Interviewer: The target is the hydrogenase assembly chaperone HypC/HupF from Desulfurococcaceae: MCLGVPGEVVSVDKTSKPPLARVKIGGLVKETLLAIDEEVMPGDYVIVHAGVVISKVSKDEYEELIRLLKAVSGLGGEIEL

The starting nanobody, numbered sequentially, is: QVQLVESGGGSVQAGGSLRLSCAASGRSISDYHVAWFRQAPGKERENVAVIFSVAGLTYYAESVKGRFTISRDNAKNTVYLQMNSLKPEDTAVYYCAATEPGYAGSNFEGSMEYWGQGTQVTVSS

How does it sit?

Designer: All structures and outcomes here are computed, so real binding may differ. In CDR2, the binder's Phe52 lies against the target's Pro18, Leu33, Ala35 and Val52, while its Tyr59 covers the target's Lys17, Pro18 and Pro19. In CDR3, Tyr103 rests on the target's Ile25, Lys30, Thr32 and Gly51, and Phe108 on its Pro18 and Leu33. This design is our first reference.

Interviewer: Tell me whether the A55R, Y103F, G110S variant gains or loses predicted affinity.

Designer: It loses affinity. Of these binder positions, only 103 had steady target contacts. The variant has no reliable placement, leaving the cause unclear.

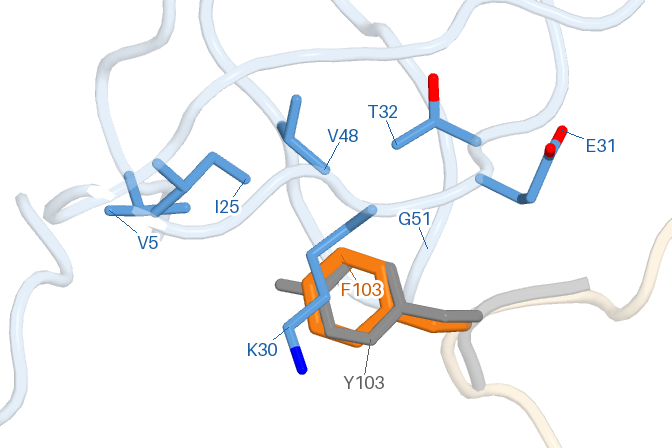
Y103F near target Ile25, Lys30 and Thr32, with the old side chain gray, the new orange and target residues blue. In every panel, a dashed line is a polar contact in that particular model; the description keeps to bonds found in a majority of the models.

Interviewer: Say we engineer in Y59L, Y103F and G105N. Gain, loss or no real change?

Designer: A large predicted loss, with no trustworthy pose. Leucine may cover the target's Pro18 and Pro19 less well than a flat ring, but these mutations can't be separated.

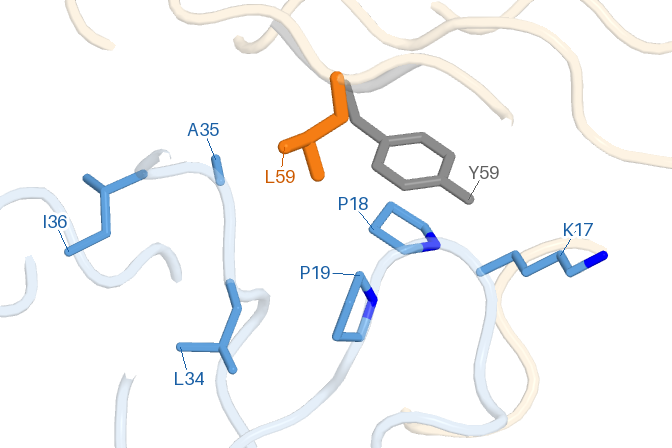
Y59L, laid onto the reference pose, near target Lys17, Pro18 and Pro19.

Interviewer: Would Y59R, P101E and F108L bind weaker or stronger than the reference?

Designer: Much weaker, the model predicts, and the pose is uncertain. The binder gives up aromatic rings beside the target's Pro18 and puts a charge where Pro101 touched target Ala50. Either could hurt.

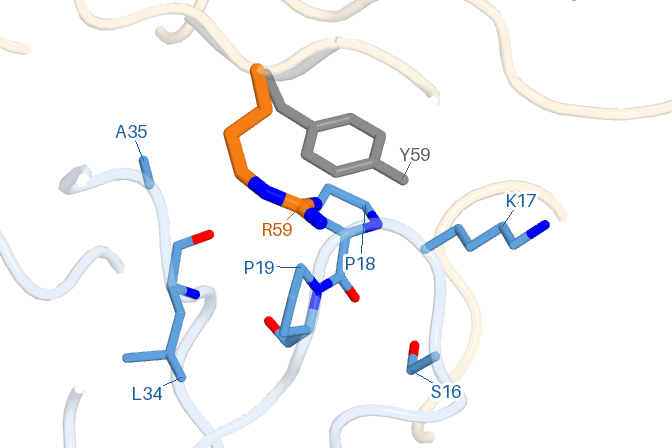
Y59R, laid onto the reference pose, near target Lys17, Pro18 and Pro19.

Interviewer: Does the next trial, I29V, T99M and A104V, gain or lose?

Designer: It gains a lot of predicted affinity and becomes the reference. Binder Val104 keeps alanine's backbone hydrogen bond to target Glu31 and its contact with Leu33, and now packs against Leu20 and Glu31 too. Binder Glu46 gains a salt bridge to Lys17, and Gly102 a backbone bond to Ala50. Positions 29 and 99 make no steady contact, so better hydrophobic filling at 104 is a plausible, though unisolated, cause.

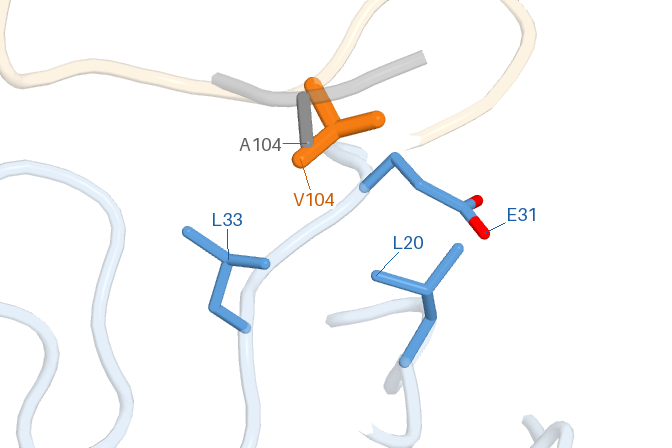
A104V beside target Leu20, Glu31 and Leu33.

Interviewer: Say we introduce Y59W, G102N and F108N. What happens to binding?

Designer: A large predicted loss, and the pose shifts. Binder Trp59 keeps tyrosine's contacts, but Asn102 loses the backbone bond to target Ala50, and Asn108 leaves Pro18 and Leu33. Those CDR3 changes look the likelier causes.

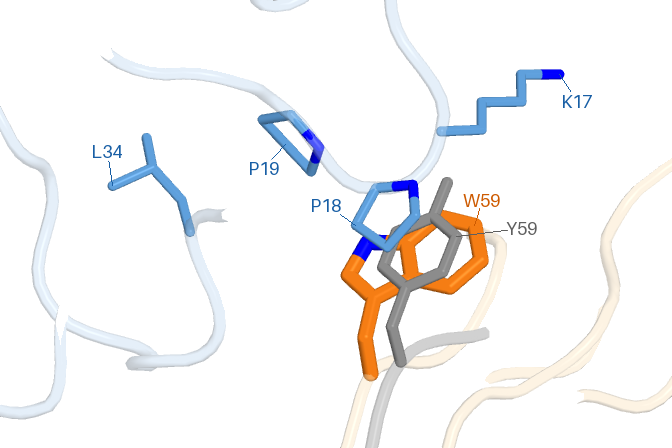
Y59W beside target Lys17, Pro18 and Pro19.

Interviewer: Would T58M, Y59R and G105M be weaker or stronger?

Designer: Much weaker, by prediction. Binder Arg59 hydrogen-bonds to the backbone of target Leu34 and Ile36 but abandons Lys17 and Pro18, and neither methionine adds contact. The new bonds apparently don't replace a ring on that loop.

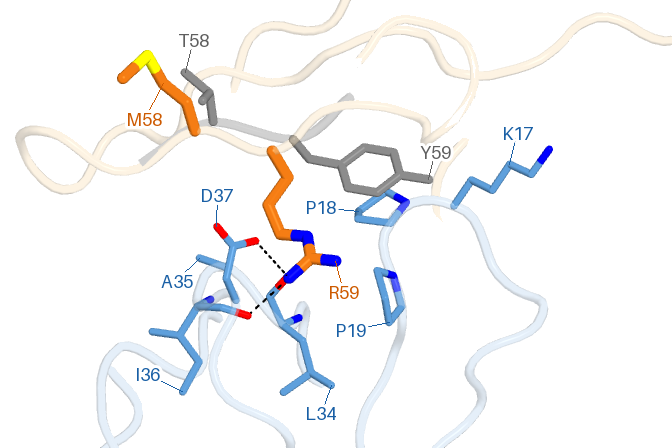
Y59R and T58M near target Pro19, Leu34, Ala35 and Ile36.

Interviewer: Tell me whether Y59S, G102D and G105V gain or lose affinity.

Designer: They lose heavily in the model. Binder Ser59 only grazes target Pro18, and Asp102 bonds to Gly51 instead of Ala50. The salt bridge to Lys17 goes, and binder Tyr103 slips off Ile25 and Lys30, so the damage seems widespread.

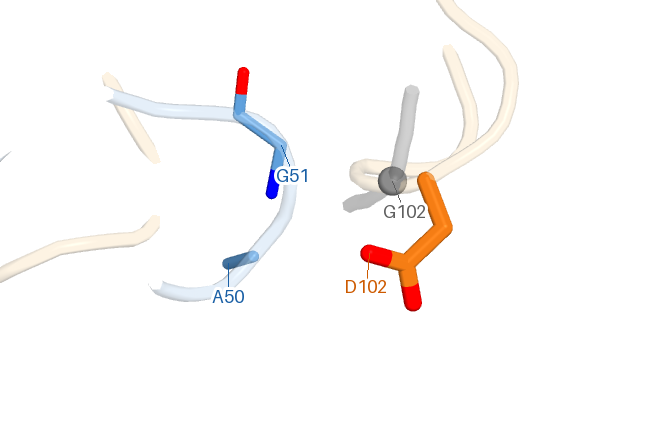
G102D beside target Ala50 and Gly51.

Interviewer: Suppose we make A55R and E113D. Gain, loss or no change?

Designer: A predicted gain, and both carry forward. Where alanine made no steady contact, binder Arg55 lies against target Ile54 and hydrogen-bonds to its backbone. Position 113 stays off the target, so arginine's reach is the likelier explanation.

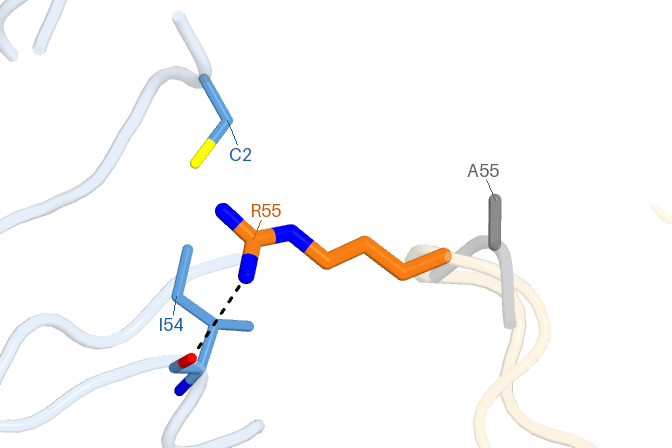
A55R near target Cys2 and Ile54.

Interviewer: Would H33I, R55F and P101W bind weaker or stronger?

Designer: Far weaker, as modelled. Binder Ile33 touches target Leu33 but cannot make histidine's hydrogen bond to Ala50. Phe55 likewise keeps contact with target Ile54 without the bond, and Trp101 finds no partner beyond Ala50. The added hydrophobic bulk seems a poor trade.

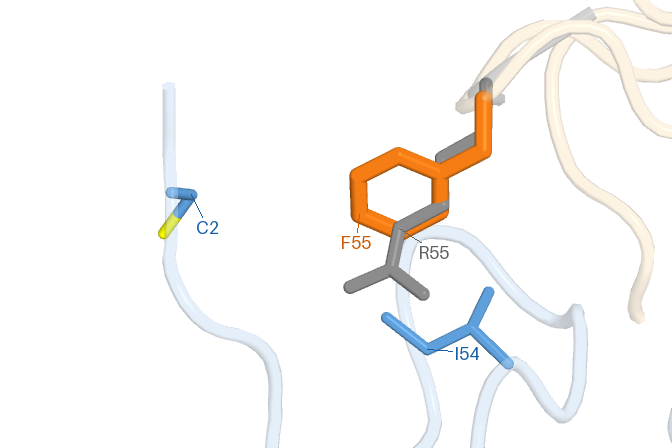
R55F near target Cys2 and Ile54.

Interviewer: Does the Y103F, G105Q, M112I variant gain or lose?

Designer: It gains predicted affinity and becomes the reference. Binder Phe103 keeps the target's Ile25, Lys30, Thr32 and Gly51, dropping Glu31, while Gln105 and Ile112 have no steady contacts. These contacts don't explain the gain, but the hydroxyl looks dispensable, and Y103F alone may not account for the earlier losses.

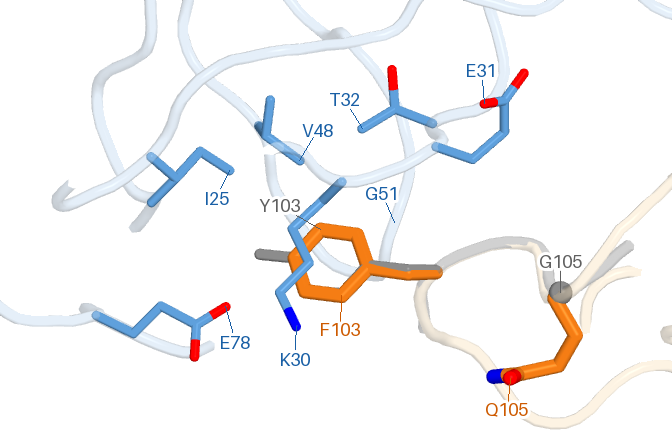
Y103F and G105Q near target Ile25, Lys30, Glu31 and Thr32.

Interviewer: Say we engineer in T58R and V104I. Which way does binding go?

Designer: A large predicted loss. Binder Arg58 just brushes target Ala35, as threonine did, and Ile104 keeps valine's contacts. Binder Met99, which by now touches target Leu33, loses that contact. Isoleucine may crowd the site, but the contacts settle little.

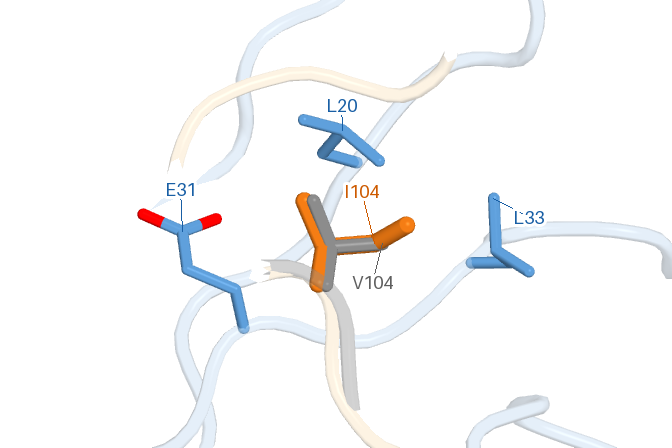
V104I beside target Leu20, Glu31 and Leu33.

Interviewer: Would S53T with F103E be weaker or stronger than the reference?

Designer: Predicted to be much weaker. Binder Glu103 bonds to the backbone of target Glu31 but leaves Ile25, Thr32 and Gly51, and the Gly102 bond to Ala50 goes too. Position 53 hardly contacts the target either way, so losing the ring probably matters most.

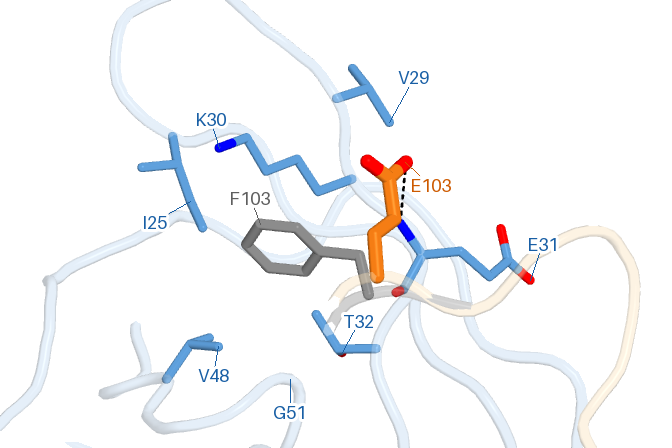
F103E near target Ile25, Lys30, Glu31 and Thr32.

Interviewer: Tell me whether V50F, F52M and V54Y gain or lose.

Designer: They lose a great deal of predicted affinity, with no dependable pose. Binder Val50 sat against target Pro18, and Val54 against His49 and Ile54. Large rings may not fit there, and methionine may not replace Phe52's broad face.

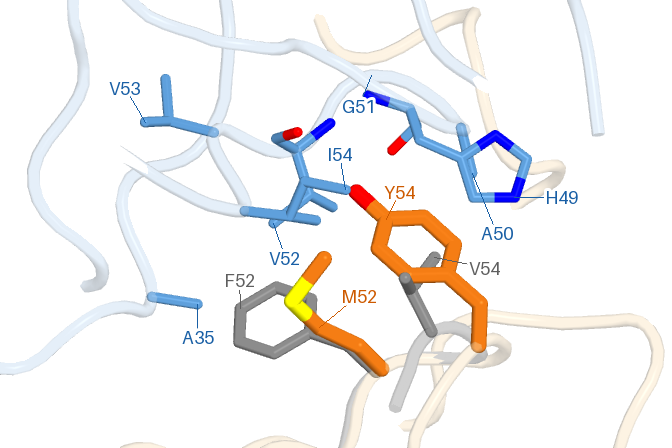
F52M and V54Y, laid onto the reference pose, near target Ala35, His49, Val52 and Ile54.

Interviewer: Say we make R55Q and Y59W. Gain, loss or no real change?

Designer: No real change is predicted, so the reference stays. Binder Trp59 covers the same target loop as tyrosine, suggesting either ring serves. Gln55 only skims target Ile54, where arginine was by now packing without its hydrogen bond. At target Lys17, a backbone bond from binder Asn47 replaces the Glu46 salt bridge.

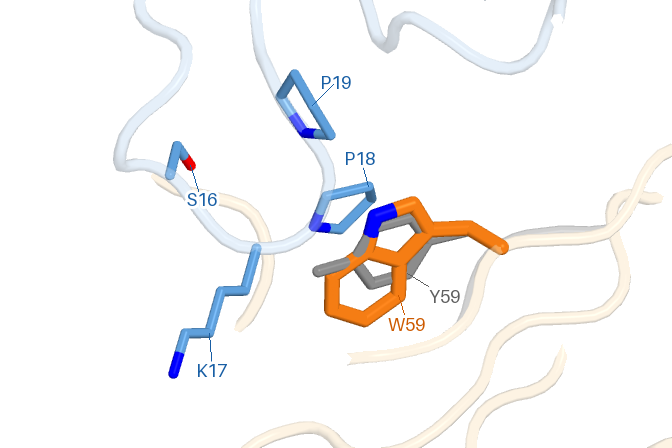
Y59W beside target Lys17, Pro18 and Pro19.

Interviewer: Would L57Q, F103Y and F108D bind weaker or stronger?

Designer: Much weaker in the prediction, and no pose is convincing. Tyrosine served at 103 before, so I suspect the polar replacements for binder Leu57, on target Ala35, and Phe108, on Pro18 and Leu33.

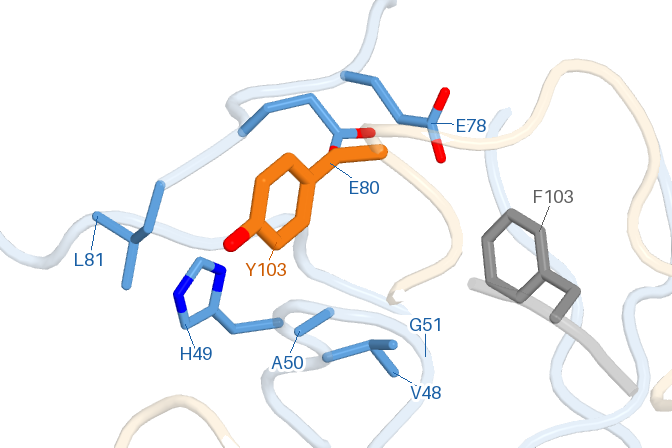
F103Y, laid onto the reference pose, near target Val48, Ala50 and Gly51.

Interviewer: Does the H33V, F52A, P101I variant gain or lose?

Designer: It loses predicted affinity badly, with no reliable placement. Valine cannot make binder His33's bond to target Ala50, alanine removes the central Phe52 ring, and isoleucine replaces the rigid Pro101 beside Ala50. Any could contribute.

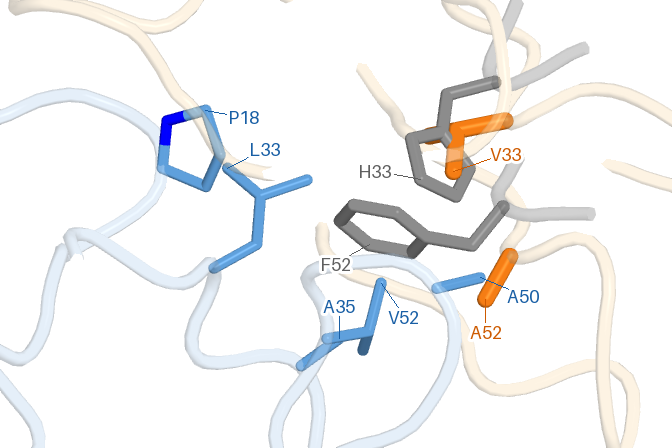
F52A and H33V, laid onto the reference pose, near target Pro18, Leu33, Ala50 and Val52.

Interviewer: Which design is best overall?

Designer: The one carrying I29V, A55R, T99M, Y103F, A104V, G105Q, M112I and E113D. It has a confident modelled interface and is predicted to bind far better than the start: QVQLVESGGGSVQAGGSLRLSCAASGRSVSDYHVAWFRQAPGKERENVAVIFSVRGLTYYAESVKGRFTISRDNAKNTVYLQMNSLKPEDTAVYYCAAMEPGFVQSNFEGSIDYWGQGTQVTVSS

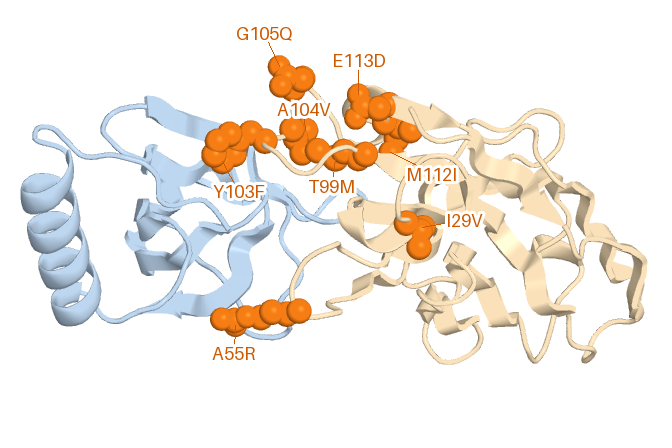
The final complex, with the target pale blue, the binder pale orange and changed side chains as orange spheres.

Interviewer: What does this target want from a binder?

Designer: The predictions favor aromatic rings on its hydrophobic surface: binder Phe52 and Phe108 over target Pro18 and Leu33, tyrosine or tryptophan at 59 over Lys17 to Pro19, and phenylalanine or tyrosine at 103 by Ile25 and Thr32. They favor valine at binder 104 against target Leu20 and Leu33, and a long polar side chain at 55 by target Ile54. Binder His33 and Gly102 should keep their hydrogen bonds to the backbone of target Ala50.

They disfavor small or charged replacements for those rings, and extra bulk at binder 50, 54, 101, 102 or 104. Since every trial combined mutations, each of these preferences remains an inference.